Side-chain substitutions in a minibinder directed at the LexA repressor

The target was taken from Bacillus LexA, the repressor of the SOS response to DNA damage, and had the sequence: MGIKRFVRRIPFNGGMTMLTEREQDALECIMGYMEEFGFAPSVRDMASRMYVSHKTAHRYLLQLESKGRIKRLHHRPRAIQLY

The starting design was a 94-residue minibinder: MPPSRELRRALRRLERELLRRLRRRLGRRRVRRAAIRPYRAARGRIEFWARVTLADGRISLYSMLVREAPVEEEVEAVRELVDAAVEDVVREAS

Predicted complex (target, then binder):
Amino acid sequence: MGIKRFVRRIPFNGGMTMLTEREQDALECIMGYMEEFGFAPSVRDMASRMYVSHKTAHRYLLQLESKGRIKRLHHRPRAIQLY
Amino acid sequence: MPPSRELRRALRRLERELLRRLRRRLGRRRVRRAAIRPYRAARGRIEFWARVTLADGRISLYSMLVREAPVEEEVEAVRELVDAAVEDVVREAS
């Protein structure tokens, strides 16, 4: 079984808004999905992968976006920038 | 299917073990948090992620794709993930 490694750095002095543990989980879900498929997950994809309701997955997306950790690119389907 | 109660309990134990092992090797103040999370994957699989947050702001992430199996087998796979994460984080911090 292969183990994949990803390394990220959060800037010192809080250059980004802190995420809750579940928001971190949601960001992980988006990262893993994009690594596997090459495009962003839908709300339905997130809900299925995280074992949460569609409403909950949508809320995480909104929270991540409001905290500046993702940006949905409205001119392209399934396109998300990660910060 | 959501992770069973038994699997969830085992992941919490492995999460604590991961944190304990990292803090023993690197010192308590250098390791802020460790987490282990399951995600549903396609074709009857579970993807397990280990997340290690260091005090300096580095986040190291490790994932492993595992076929759904009896809990004991899934736990063994995650133990391998924990072992690899400990060794890699320590090596990177050296």

The site combined a helical surface, bearing the acidic Glu21, Asp25 and Glu28, with the stretch from Ser48 to Tyr51 and an extended N-terminal segment. The binder's first two strands faced the helical surface, while its third strand paired with the N-terminal segment, flanked by its second helix. All structures and binding outcomes described here were computed rather than measured. Each mutant was made from, and compared with, the current lead, meaning the best design up to that point.

1. Introduced into the starting design, Arg51→His was predicted to impair binding. On the binder's second strand, arginine had formed salt bridges with target Glu21, Asp25 and Glu28, whereas histidine only rested against Glu28. Binder Arg33 gained a bridge to Glu28, but this apparently could not make up for placing a shorter, largely neutral side chain over the acidic patch.

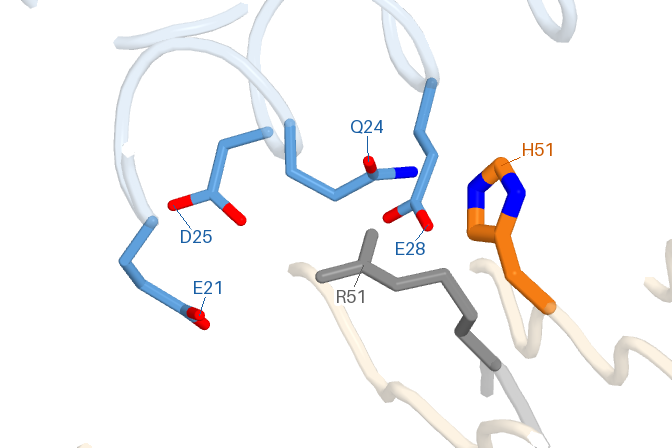
Arg51→His, with the old side chain in gray, the new one in orange, and target Glu21, Gln24, Asp25 and Glu28 in blue. Only one of the repeated predictions is pictured each time, with dashes for its possible hydrogen bonds; the text goes by what most predictions agree on, which may be fewer bonds.

2. The modelled interface of Pro3→Leu was about as good as that of the current lead. In the binder's N-terminal loop, leucine lay against target Tyr51 as proline had. Binder Arg51 gained a hydrogen bond to the backbone of target Glu21, while binder Glu92 lost its salt bridge with target Arg5. Gains and losses may have cancelled, and the substitution was not adopted.

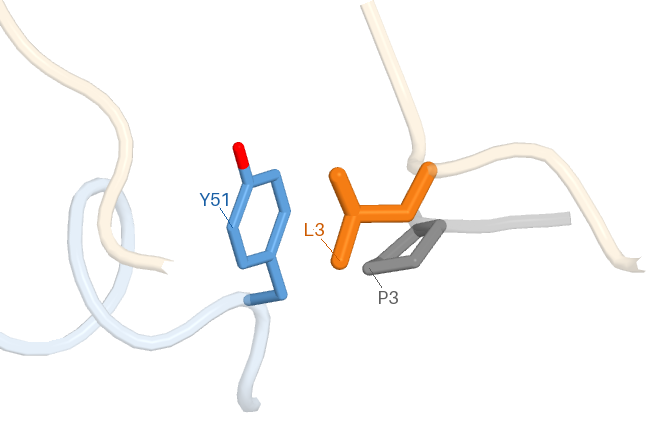
Pro3→Leu beside target Tyr51.

3. In the Ser63→Phe mutant, the predicted interaction was greatly weakened. Serine, on the third strand, had shared a backbone hydrogen bond with target Lys4. Phenylalanine pressed against target Lys4 and Phe6 without that bond, suggesting that a bulky ring was poorly suited to the place where the two chains paired.

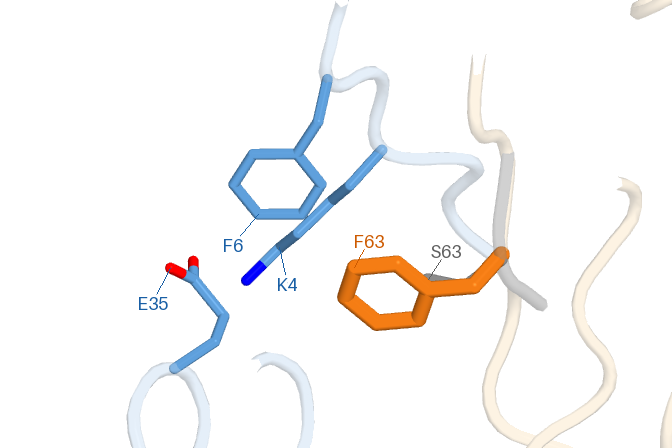
Ser63→Phe with target Lys4, Phe6 and Glu35.

4. Placed in the current lead, Trp49→Ile was expected to reduce binding. From the second strand, tryptophan had covered target Phe6, Glu28 and Gly32; isoleucine only grazed Glu28, and binder Tyr39 also lost its hold on that residue. A broad ring can occupy the space that glycine leaves on a helix, which the shorter, branched side chain probably could not reach.

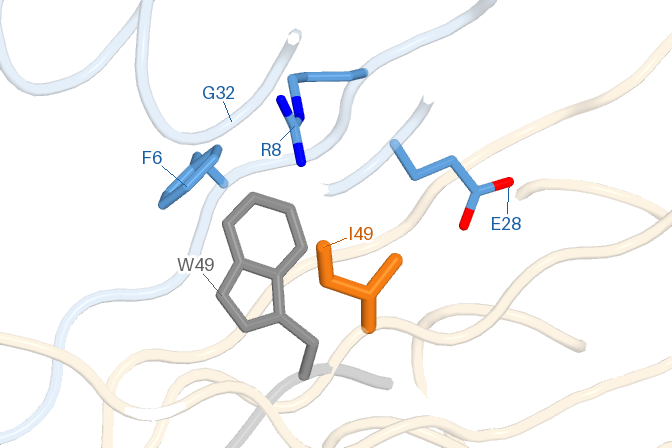
Trp49→Ile with target Phe6, Arg8, Glu28 and Gly32.

5. The computed interface of Arg37→Met was far worse than that of the current lead. Methionine, on the first strand, still touched target Asp25 but gave up arginine's salt bridges with Glu21 and Asp25. It also removed a positive charge from beside target Arg22, so attraction to the acids seemed to outweigh that repulsion.

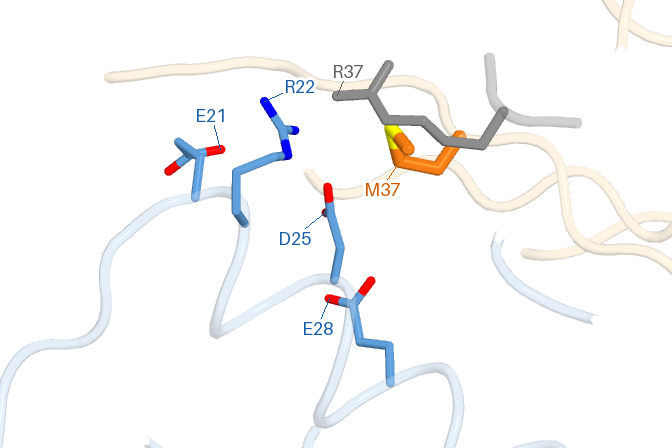
Arg37→Met with target Glu21, Arg22, Asp25 and Glu28.

6. In the Asp56→Ser mutant, the predicted interaction was essentially preserved. The aspartate, in a binder loop, had made a salt bridge and a backbone hydrogen bond with target Arg9, while serine made no lasting contact. These bonds apparently contributed little, as is common for charge pairs exposed to water. The lead remained unchanged.

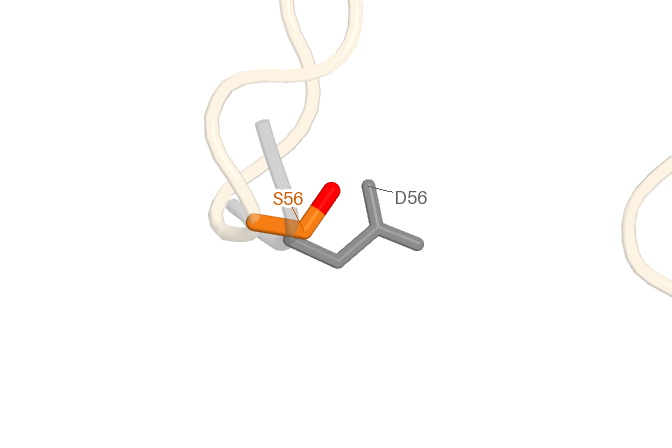
Asp56→Ser, with the old binder laid onto the new pose and no target residue near enough to be drawn.

7. Swapped into the current lead, Ser60→Ala was predicted to improve binding. This third-strand residue only brushed target Phe6 and Val7 as serine, and Phe6 as alanine. Binder Glu47 was no longer close to the like-charged target Glu36, which may have helped, but the direct contacts did not explain the gain. The mutant became the current lead.

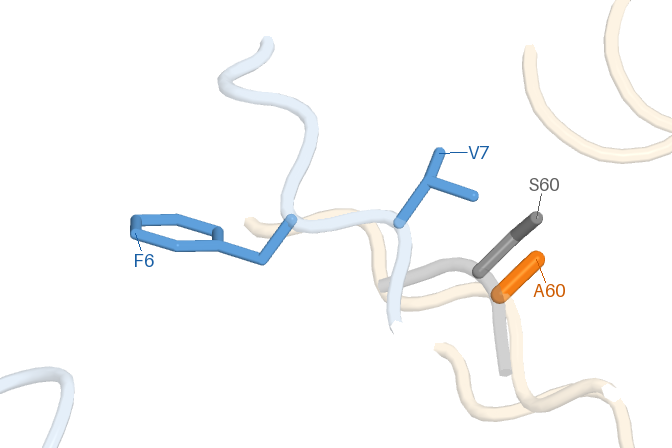
Ser60→Ala with target Phe6 and Val7.

8. For Ser63→Ala, the modelled interface was worse than that of the new lead. The backbone hydrogen bond from this position switched from target Lys4 to Phe6. Since alanine is small, bulk could not be the only consideration here; the serine hydroxyl may have helped to settle the alignment of the strands.

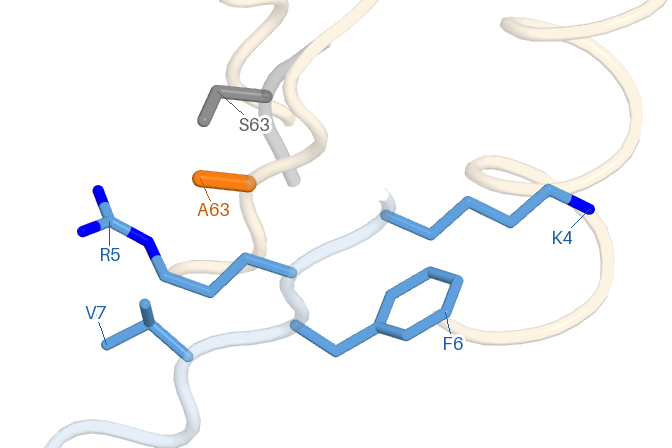
Ser63→Ala with target Lys4, Arg5, Phe6 and Val7.

9. In the Pro3→Phe mutant, the computed interaction was much weaker. Proline had rested on target Tyr51, but the phenylalanine mutant could not be placed on the target with confidence. The large ring may have been hard to accommodate, although there were no reliable contacts from which to judge.

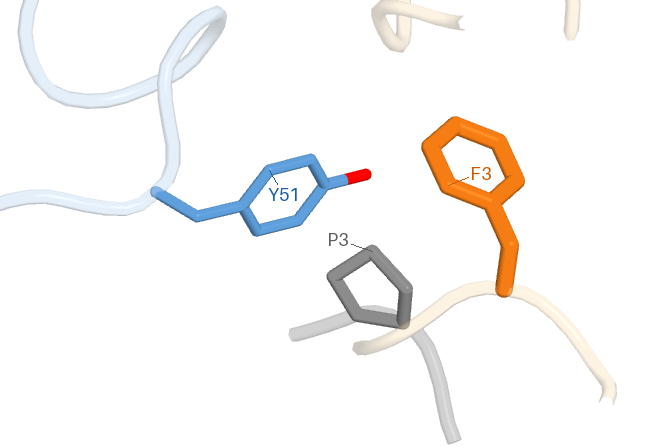
Pro3→Phe beside target Tyr51.

10. Introduced into the current lead, Ser63→Tyr was predicted to impair binding severely. Tyrosine kept the backbone hydrogen bond with target Lys4 and lay against Lys4 and Phe6, while binder Met64 lost contact with target Met1. Both aromatic residues thus fared badly, with or without that bond, which pointed to the ring itself as the difficulty.

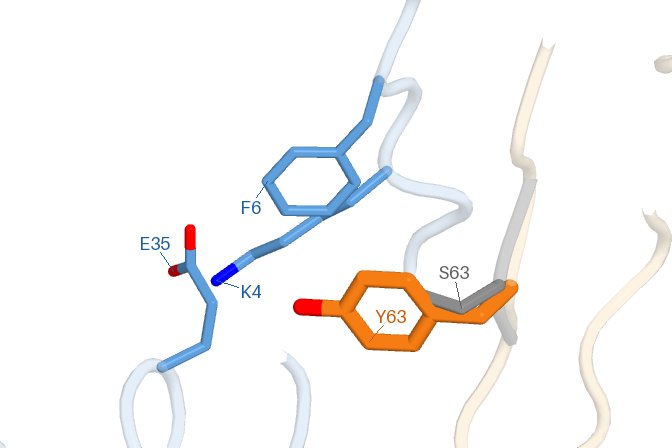
Ser63→Tyr with target Lys4, Phe6 and Glu35.

11. The predicted interface of Leu81→Glu was far poorer than that of the current lead. Leucine, on the second helix, had made a hydrophobic contact with target Ile3, whereas glutamate found no stable partner. The binder shifted, and its Tyr39 lost contact with target Glu28. A charge at this nonpolar position probably disturbed the seating of the whole binder.

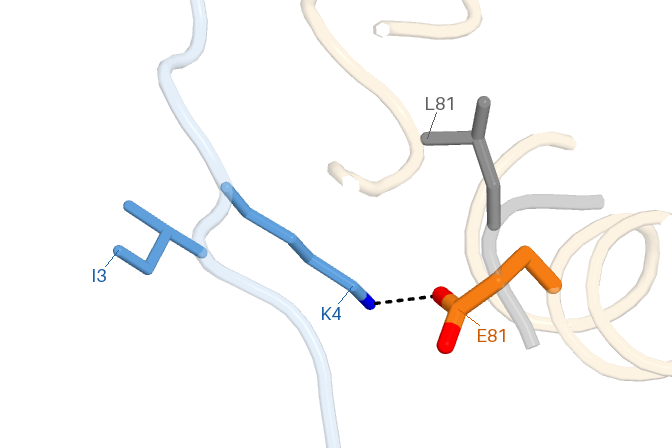
Leu81→Glu with target Ile3 and Lys4.

12. In the Asp88→Tyr mutant, the modelled interaction was weakened. The aspartate, also on the second helix, had lain against target Arg5 and formed a salt bridge with it. Tyrosine made no persistent contact and the pose moved, suggesting that the negative charge had helped to hold the target's basic N-terminal segment.

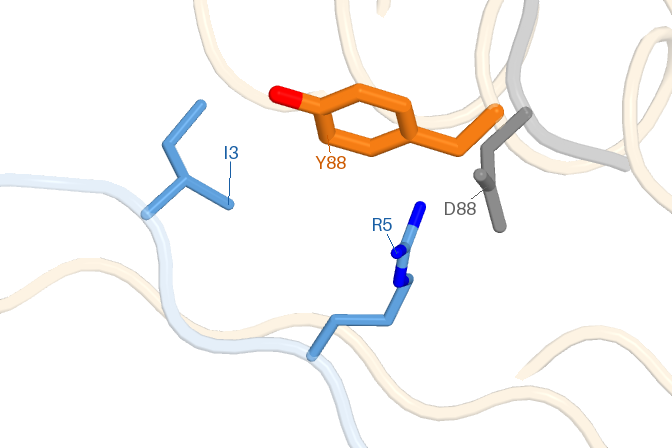
Asp88→Tyr with target Ile3 and Arg5.

13. Placed in the current lead, Arg40→Trp was expected to reduce binding sharply. On the first strand, tryptophan kept the backbone hydrogen bonds to target Arg49 and Tyr51 and still touched Tyr51. It lost arginine's hydrogen bonds to target Ser48, along with the close fit against Ser48 and Arg49. A flexible, polar side chain seemed to suit this helix end better than a rigid ring.

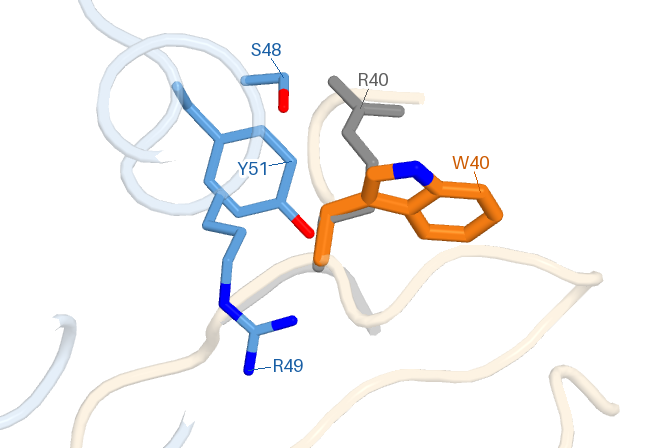
Arg40→Trp with target Ser48, Arg49 and Tyr51.

14. For Arg33→Tyr, the computed interface was worse than that of the current lead. This first-strand position stayed in contact with target Glu21 but lost its salt bridge there, and binder Ile59 lost its backbone pairing with target Arg8. Once again, contact alone appeared not to replace positive charge at the acidic patch.

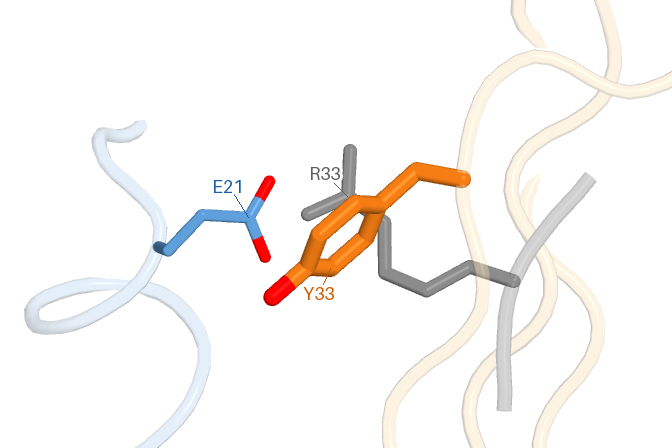
Arg33→Tyr beside target Glu21.

15. In the Pro3→Leu mutant, now made on the lead carrying Ala60, the predicted interaction was strengthened. Leucine still lay against target Tyr51, but the pose shifted. Binder Pro38 also reached Tyr51, the backbone of binder Ala42 formed a hydrogen bond with target Glu36, and binder Trp49 exchanged target Phe6 for Ile10. Because the same substitution had been neutral alongside Ser60, the benefit probably came from a rearrangement that depended on Ala60. This mutant became the current lead.

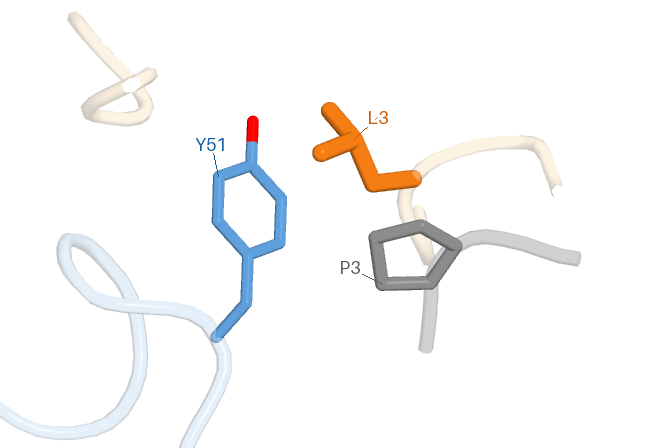
Pro3→Leu with target Tyr51.

16. Swapped into the current lead, Glu80→Arg was predicted to impair binding greatly. On the second helix, glutamate had only skimmed target Val7, and arginine did little more at Ile3. The pose moved, however, undoing the contacts of binder Ala42, Trp49 and Ile59 with target Glu36, Ile10 and Phe12, respectively. Local contacts did not account for this, though reversing a charge near the target's basic segment may have contributed.

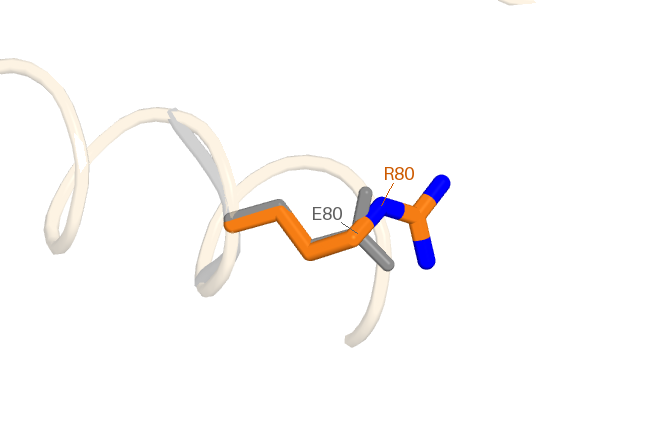
Glu80→Arg, with the old binder laid onto the new pose and no target residue near enough to be drawn.

The best design carried Ser60→Ala and Pro3→Leu, had a confidently modelled interface, and was predicted to bind far better than the starting design: MPLSRELRRALRRLERELLRRLRRRLGRRRVRRAAIRPYRAARGRIEFWARVTLADGRIALYSMLVREAPVEEEVEAVRELVDAAVEDVVREAS

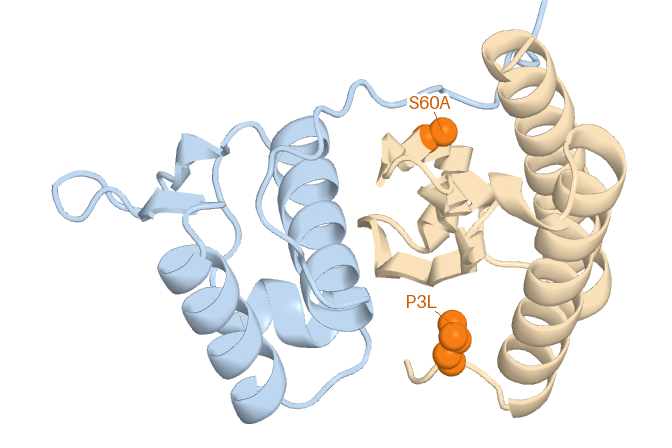
The final complex, with the target in pale blue, the binder in pale orange and the side chains that differ from the start as orange spheres.

Taken together, the predictions favored long, positively charged side chains opposite target Glu21, Asp25 and Glu28, supplied by binder Arg33, Arg37 and Arg51. They also favored the broad ring of binder Trp49 on the same helix and the hydrogen bonding of binder Arg40 at target Ser48. Binder Tyr39 lay against target Glu28, Cys29 and Met50, but its contribution was never tested by substitution.

Along the target's N-terminal segment, the predictions favored a small, polar serine at binder position 63, a hydrophobic residue at 81, and acidic residues at 80 and 88. Their exact partners were less certain, because the strand pairing differed by four residues between the starting and final models. In the latter, binder Leu61 and Ser63 paired with target Ile10 and Arg8, while binder Leu81 met target Val7 and binder Asp88 bridged to target Arg9. The preferred design combined these features with alanine at 60 and leucine at 3. It avoided neutral replacements for the arginines at the acidic patch, aromatic rings at 3, 40 and 63, an acid at 81 and a positive charge at 80.